Tuning a nanobody against a thioesterase domain-containing protein

The target, a thioesterase domain-containing protein: MNAEYPHWQTVPLRWKDNDVYGHVNNVVHYSVMDTVINTWLIERGRLDIETGEVIGLCVESQCKYHASVSFPGELEVGLRVGHLGRSSVRYEVGMYSKETVIAEGHFVHVFVDRESRRPVPVEGLLRSALEELRTGLG

The starting binder, a nanobody: QVQLVESGGGLVRPGGSLRLSCAASGSIFEELYLGWYRQAPGKQRELVARIAPSGWTEYADSVKGRFTISRDNAKNAVYLQMNSLKPEDTAVYYCNAIEIGDDVHFYWGQGTQVTVSS

Predicted structure:
């Protein structure tokens, strides 16, 4: 496990992930990174995306592409938190294939009340899960 | 505290164009996450477009290809260029700013009416 990221998830490439030119396109990179983040929030942070009062609003995402990758194969996706505020999180994500960096990105979430859409504090299990990604304690 | 003032709304025929402007004061503008929302009578307020400090943008599916959000950090302004307007675009349009630091603050303008009618 790379010490640069406290959490890693392996994501297999799929035949349909290649575009017509035989390479994984940018939409797939964003989708994979988004999935890794939300998997952590749901499974470790116990975020109830269907009925919970707290939701994550994505207000920014960026991805820098370093190298091409194509089916078949696997991606190793690293996740850390670069900044954790009372109601906001900046995630930093690295995507690797066979130890080669494929892409790097970041996402900014603001946690809000589902009904009012006003910012709410990150607390409880969700905060503990995000803290694990900030310091590498997990 | 951030204050937001919208302008540029009005009456326009279908197929026409309008440019909305929003002037911001009271914070470091280049650090704000800016956006435009709209609310039609009897409906919930919905996102139209947003733009991050980095220049990253997001659009509602209903306006993609017709509307463009932009920001001018030197003028402390955010804009919404609205082309190929349809009657369904009729709403009050609100400027939004999100200030992110240790705490998060949302700010709203008073709104500007856009009416698309023959």
């Amino acid at each position: 496990m790379n010490a640069e990221y406290p959490h890693w998830q392996t994501v297999p490439l799929r035949w349909k992930d290649n575009d017509v030119y035989g390479h994984v396109n940018n939409v797939v990179h964003y989708s994979v990174m988004d999935t890794v983040i939300n998997t952590w929030l749901i499974e470790r942070g116990r975020l109830d995306i269907e009925t919970g009062e707290v939701i994550g609003l994505c207000v920014e995402s960026q991805c820098k592409y370093h190298a091409s990758v194509s089916f078949p194969g696997e991606l190793e996706v690293g996740l850390r938190v670069g900044h954790l505020g009372r109601s906001s999180v900046r995630y930093e994500v690295g995507m690797y294939s066979k130890e080669t960096v494929i892409a790097e990105g970041h996402f900014v979430h603001v946690f809000v009340d589902r009904e009012s859409r006003r910012p709410v504090p990150v607390e409880g299990l969700l905060r503990s899960a995000l803290e694990e990604l900030r310091t590498g304690l997990g | 505290q951030v204050q937001l003032v919208e302008s540029g709304g009005g009456l326009v025929r279908p197929g026409g164009s309008l440019r909305l402007s929003c002037a911001a004061s009271g914070s470091i503008f280049e650090e704000l996450y800016l956006g435009w929302y709209r609310q039609a009578p009897g409906k919930q307020r919905e996102l139209v477009a947003r733009i991050a400090p980095s220049g990253w943008t997001e659009y509602a599916d209903s306006v993609k290809g017709r509307f463009t959000i932009s920001r001018d950090n030197a003028k402390n302004a955010v804009y919404l260029q609205m082309n190929s307007l349809k009657p369904e675009d009729t709403a009050v349009y609100y400027c939004n700013a999100i200030e992110i630091g240790d705490d998060v603050h949302f700010y709203w303008g008073q709104g500007t009416q856009v009416t698309v009618s023959s």

The site spans target strand residues L57 to Q62, H83, L84, S88, H106, V108 and V110, with loop residues G85 to S87, E115, R117 and P119. Numbering runs sequentially along each chain, not by an antibody scheme. All structures and binding effects here are computed, not measured. Each mutant is built on the running best, initially the starting nanobody, and compared with it.

Up, down, or flat: binding after S54->N + D102->E?

Prediction: Up. In CDR2, S54 hydrogen-bonds to target E60 and Q62, whereas N54 rests against E60. In CDR3, D102 has a backbone hydrogen bond with target R86, whereas E102 only grazes G85 and R86. These contacts do not explain the gain. Both mutations enter the running best.

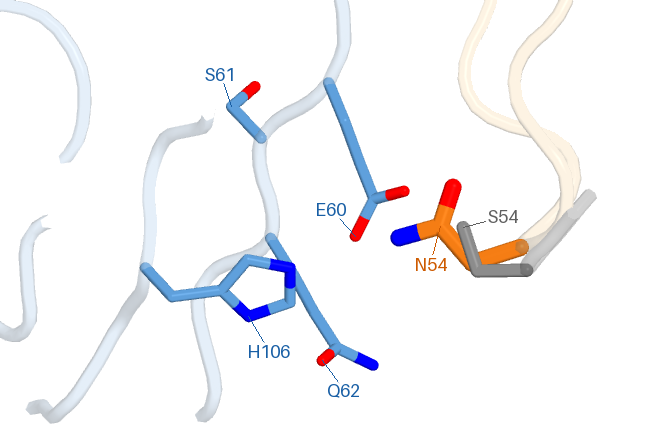
S54->N, with the old side chain in gray, the new in orange, and target E60, S61, Q62 and H106 in blue. These views use one predicted model apiece and draw its polar contacts as dashes; the text follows the consensus of the predictions, so the two can differ.

If we swap in Y33->I + D103->G, does the binder hold the target any differently?

Prediction: Yes, it holds far less well. In CDR1, Y33 lies against target V59 and E60 and hydrogen-bonds to E60; isoleucine keeps only the V59 contact. Glycine removes the salt bridge from D103 to target R86. Binder R50 gains a hydrogen bond to the target C58 backbone, but binder I100 leaves target V110. The lost polar links plausibly contribute to the drop.

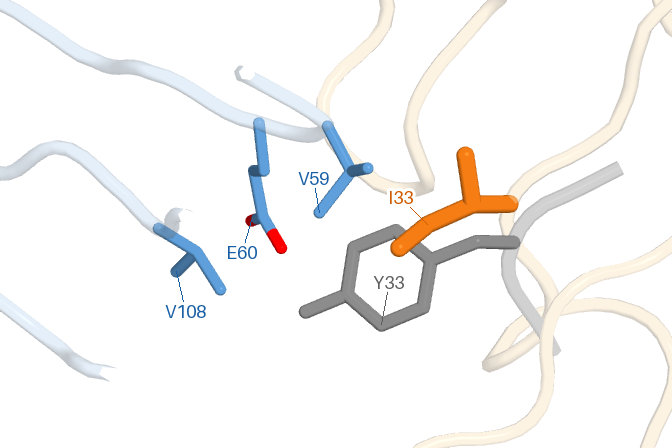
Y33->I beside target V59, E60 and V108.

Would you keep G101->L + F106->H or drop it?

Prediction: Drop it; modelled binding suffers badly. Beforehand, G101 brushes target H83 and F106 covers target V110 and P119. The mutant cannot be placed reliably, so its contacts are unknown. Leucine may crowd the CDR3 loop, and polar histidine may suit that nonpolar patch poorly.

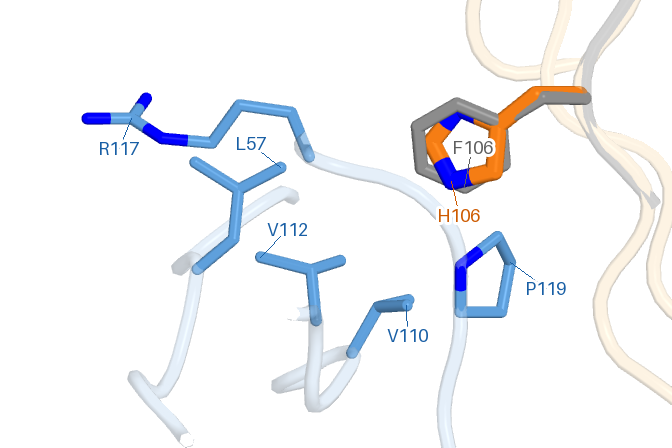
F106->H laid onto the earlier design's pose, with target L57, V110, V112, R117 and P119.

In the model, does Y33->R + D103->H tighten or loosen the complex?

Prediction: It loosens it. R33 forms a salt bridge with target E60, while H103 touches target R86 without the aspartate's salt bridge. CDR2 shifts too: R50 and E58 gain hydrogen bonds to the target's C58 backbone and S61, respectively, N54 leaves target E60, and W56 trades target V59 and E60 for Q62. The new links apparently fail to repay the losses.

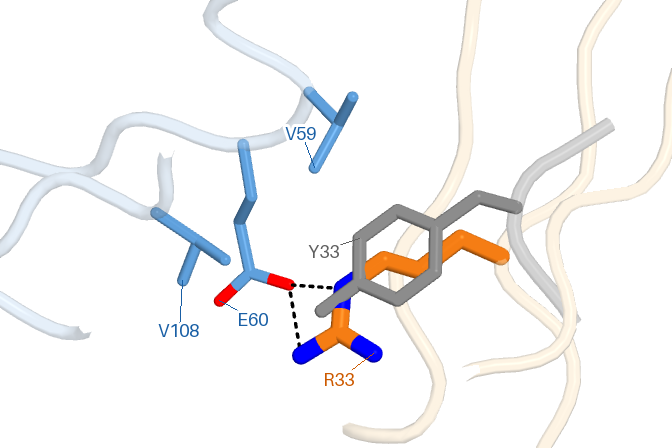
Y33->R beside target V59, E60 and V108.

Any binding penalty from I98->M + E102->Y + F106->M?

Prediction: None; it's a bonus. The longer, flexible M98 settles against target V59, which isoleucine hardly reaches. Y102 lies along target G85 and R86 and restores the backbone bond with R86. M106 keeps target P119 but gives up V110, and binder G101 gains a backbone hydrogen bond to target S88. A better-seated CDR3 may explain the gain, though no single mutation can claim it. All three join the running best.

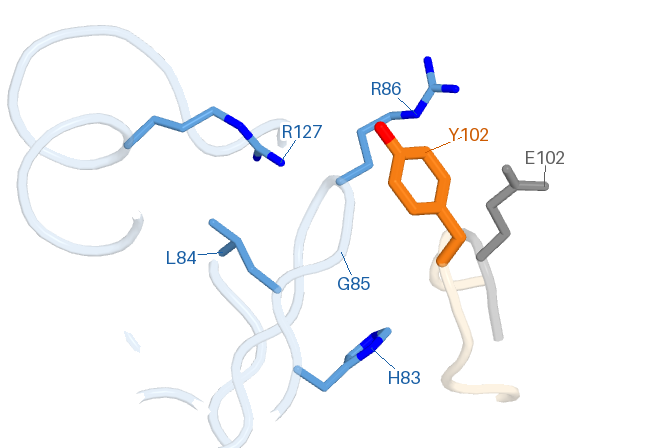
E102->Y with target H83, L84, G85, R86 and R127.

Is binding up, down, or flat after Y33->F + N54->H + Y102->V?

Prediction: Far down. No trustworthy arrangement of the complex emerges. Phenylalanine lacks the hydroxyl that Y33 offers target E60, histidine adds bulk where N54 meets that same glutamate, and valine offers less surface than Y102 to target G85 and R86. Any of these could contribute.

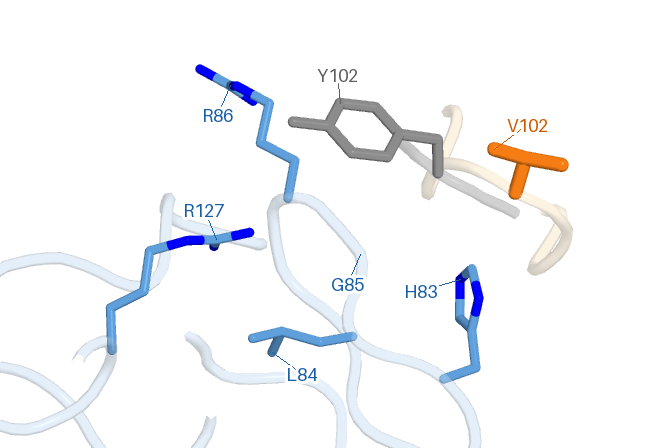
Y102->V with target H83, L84, G85, R86 and R127.

With Y33->F + W56->N swapped in, does the binder's hold change?

Prediction: Yes, it weakens greatly. In the running best, W56 spreads across target C58 through S61 and hydrogen-bonds to S61. The mutant's position is uncertain, but small asparagine is unlikely to cover that strand as tryptophan does, and F33 cannot supply the hydroxyl bond to target E60.

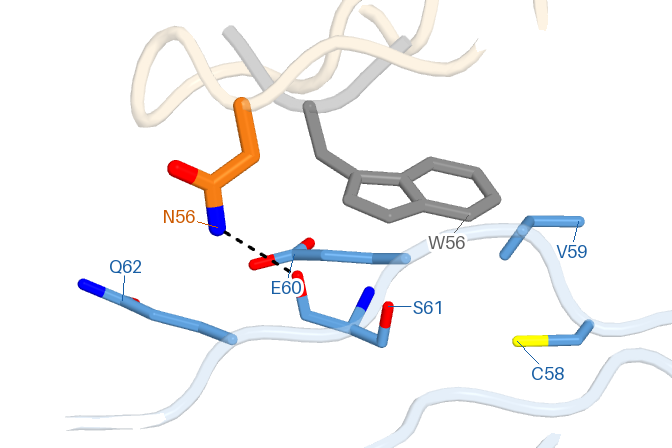
W56->N along target C58, V59, E60, S61 and Q62.

Keep or drop N54->D + D103->S?

Prediction: Drop it; expected binding falls sharply. The model finds no dependable fit, so the reasons are inferred. Aspartate at 54 would put a negative charge beside target E60, and neutral serine cannot replace the salt bridge from D103 to target R86.

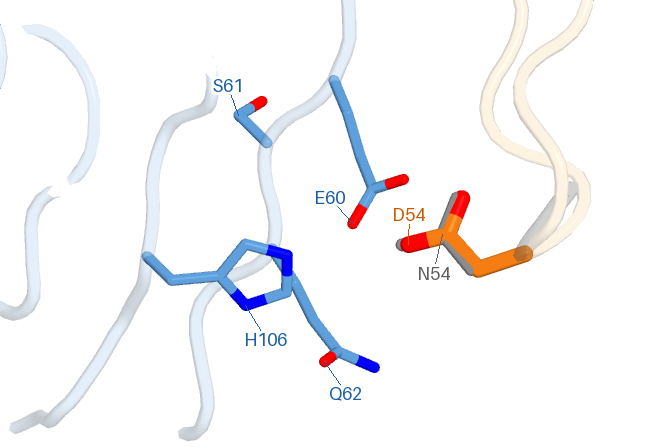
N54->D laid onto the earlier design's pose, with target E60, S61, Q62 and H106.

Does R50->K + I100->F tighten or loosen the modelled complex?

Prediction: It loosens it greatly. Beforehand, R50 skims target L57, C58 and V59, while I100 sits against target V110. The new contacts cannot be read with confidence. A phenyl ring may be too bulky at 100, and lysine offers fewer hydrogen-bonding options than arginine.

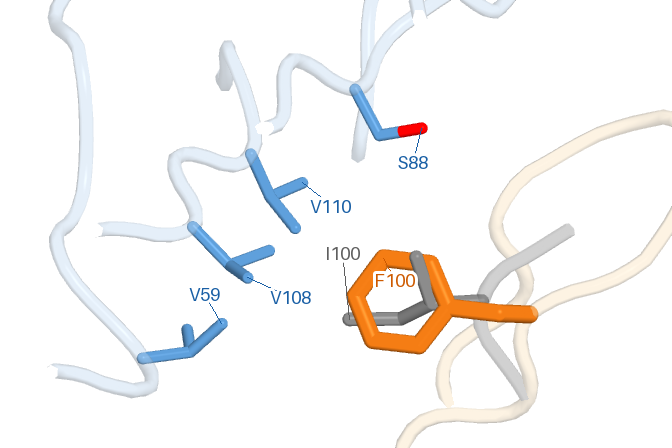
I100->F laid onto the earlier design's pose, with target V59, S88, V108 and V110.

Is there a binding penalty for E58->P + I100->T + Y102->V?

Prediction: Yes, a large one. In the running best, binder E58 grazes target C58, I100 meets target V110, and Y102 lines target G85 and R86. The mutant has no reliable placement. Proline may distort the binder's strand, while threonine and valine shrink side chains that touch the target.

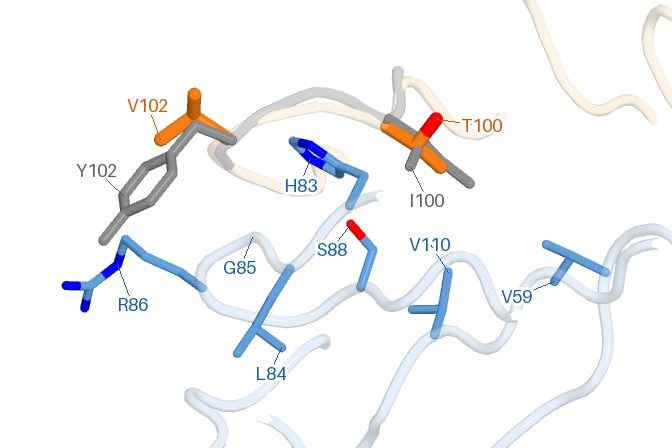
Y102->V and I100->T with target V59, G85, R86, S88 and V110 among the residues drawn.

Up, down, or flat: binding after Y33->N + Y102->P?

Prediction: Down, by a lot. N33 exchanges tyrosine's packing and its bond to target E60 for a hydrogen bond to the target V59 backbone. P102 retains the backbone bond with target R86 but no longer lies against G85 and R86. Lost packing or a proline-stiffened loop could be responsible.

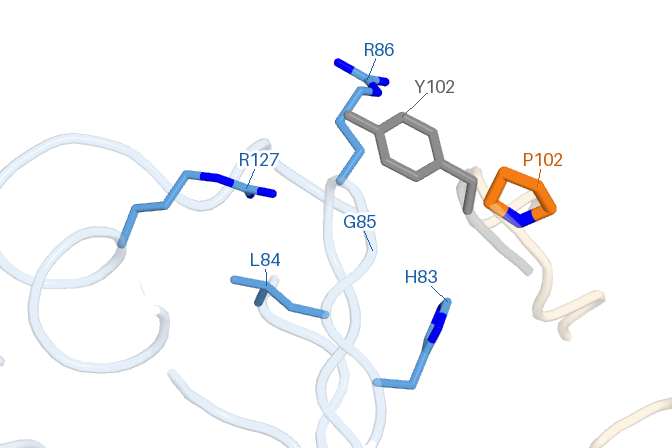
Y102->P with target H83, L84, G85, R86 and R127.

If we swap in E58->Q + Y102->E, does the binder hold on any differently?

Prediction: Yes, it holds on better. Q58, like the glutamate before it, only brushes target C58. E102 gives up tyrosine's packing but keeps the backbone bond with target R86. The contacts do not account for the gain, although a negative charge near R86, or its removal at 58, might help. Both mutations pass into the running best.

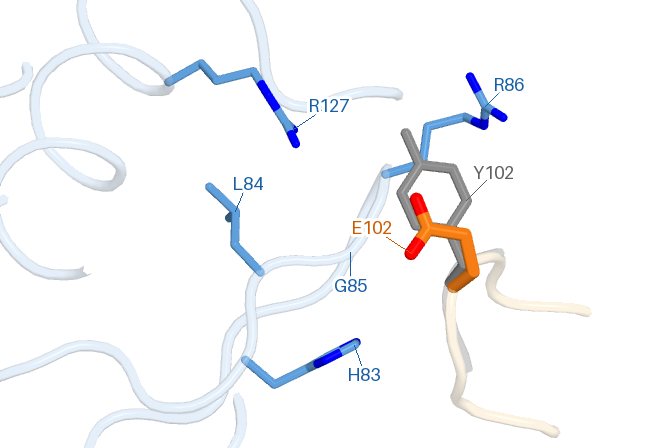
Y102->E with target H83, L84, G85, R86 and R127.

Would you keep I28->D + E31->D or drop it?

Prediction: Either way; computed binding hardly shifts. Neither CDR1 position has a lasting contact with the target before or after, which probably explains the indifference. The running best stays as it is.

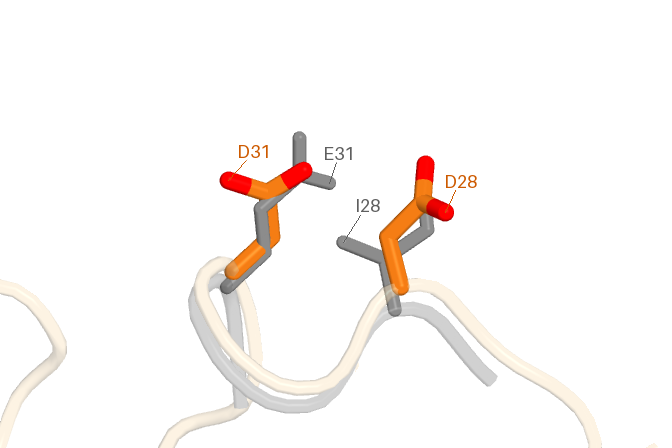
I28->D and E31->D, with no target residue close enough to draw.

In the model, is the complex tighter or looser with A52->G + N54->S + G101->D?

Prediction: Much looser. Without alanine's methyl group, position 52 scarcely reaches target E60. S54 hydrogen-bonds to E60, but binder Y33 loses its own bond there. D101 forfeits glycine's backbone bond to target S88 and only grazes H83 and S88. The fit seems to suffer at both patches.

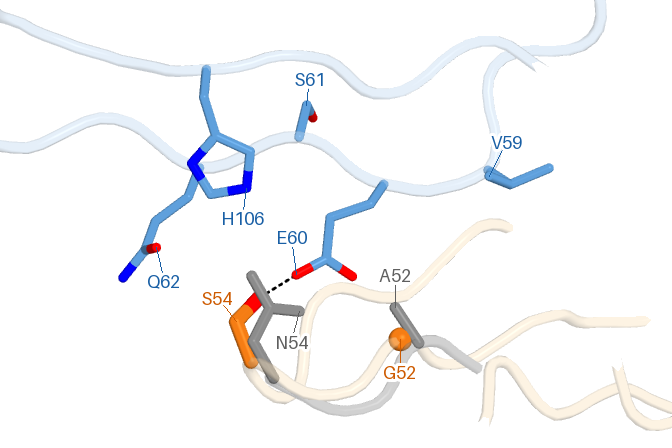
N54->S and A52->G with target V59, E60, S61, Q62 and H106.

Any binding penalty from R50->V + G101->Q?

Prediction: Yes, a penalty. In the running best, R50 hydrogen-bonds to the target C58 backbone and leans on target V59; the short valine makes no lasting contact. Q101 loses the backbone bond to target S88, as D101 does, suggesting that this bond depends on a loop shape that glycine adopts more easily.

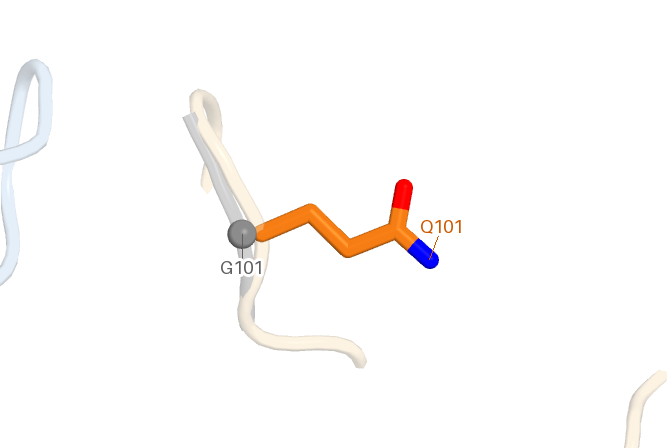
G101->Q, with no target residue close enough to draw.

Does swapping in Y33->N + R50->Q change the binder's hold?

Prediction: Not really; it is about the same. N33 again trades tyrosine's contacts for a bond to the target V59 backbone. Q50 preserves the bond to the target C58 backbone but loses the packing against V59. Since N33 is tolerated here, proline may be the larger problem in Y33->N + Y102->P, though the backgrounds differ. Neither mutation is carried forward.

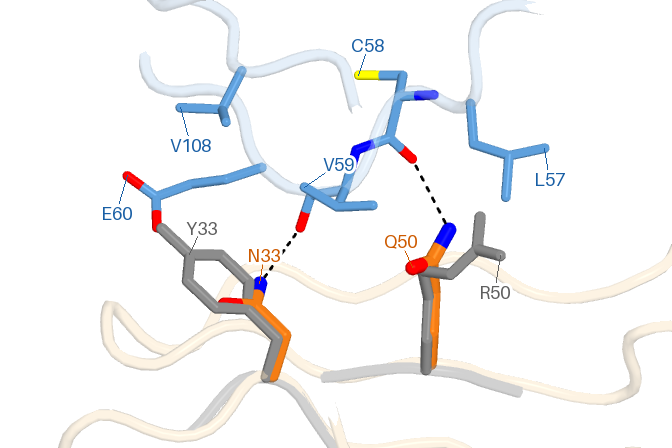
Y33->N and R50->Q with target L57, C58, V59, E60 and V108.

Which design comes out best overall?

It carries S54->N + E58->Q + I98->M + D102->E + F106->M and is predicted to bind far better than the start, with a confidently modelled interface.

Its sequence: QVQLVESGGGLVRPGGSLRLSCAASGSIFEELYLGWYRQAPGKQRELVARIAPNGWTQYADSVKGRFTISRDNAKNAVYLQMNSLKPEDTAVYYCNAMEIGEDVHMYWGQGTQVTVSS

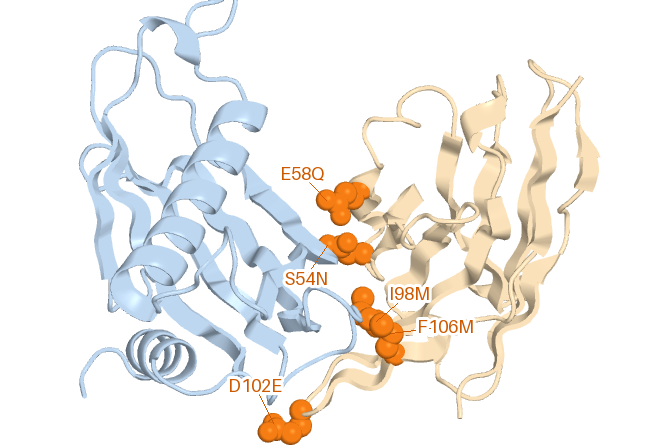
The whole final complex, with the target in pale blue, the binder in pale orange, and side chains that differ from the start as orange spheres.

What does this target want from a binder?

Along the target strand from C58 to S61, the predictions favor broad packing combined with hydrogen bonds. Binder W56 supplies a large aromatic face, A52 and N54 fit against target E60, and M98 reaches target V59. Binder Y33 bonds to target E60 and binder R50 to the target C58 backbone, though asparagine at 33 and glutamine at 50 together serve about as well. Neutral Q58 sits at the edge of this patch, and elsewhere framework Q44 hydrogen-bonds to target E115.

Around target R86 and S88, the predictions favor glycine at binder 101, a backbone bond from 102, where the best design has glutamate, and aspartate at 103 for the salt bridge. Over target V110 and P119, they favor nonpolar side chains, supplied by binder I100, V104 and M106.

The predictions argue against removing the charge at binder 103, enlarging G101, shrinking A52 or W56, or placing an acid at 54 beside target E60. They also disfavor mutants with phenylalanine, isoleucine or arginine at 33, valine or lysine at 50, proline at 58, phenylalanine or threonine at 100, valine or proline at 102, or histidine at 106. Every mutant combines mutations, so each of these single-position preferences remains an inference.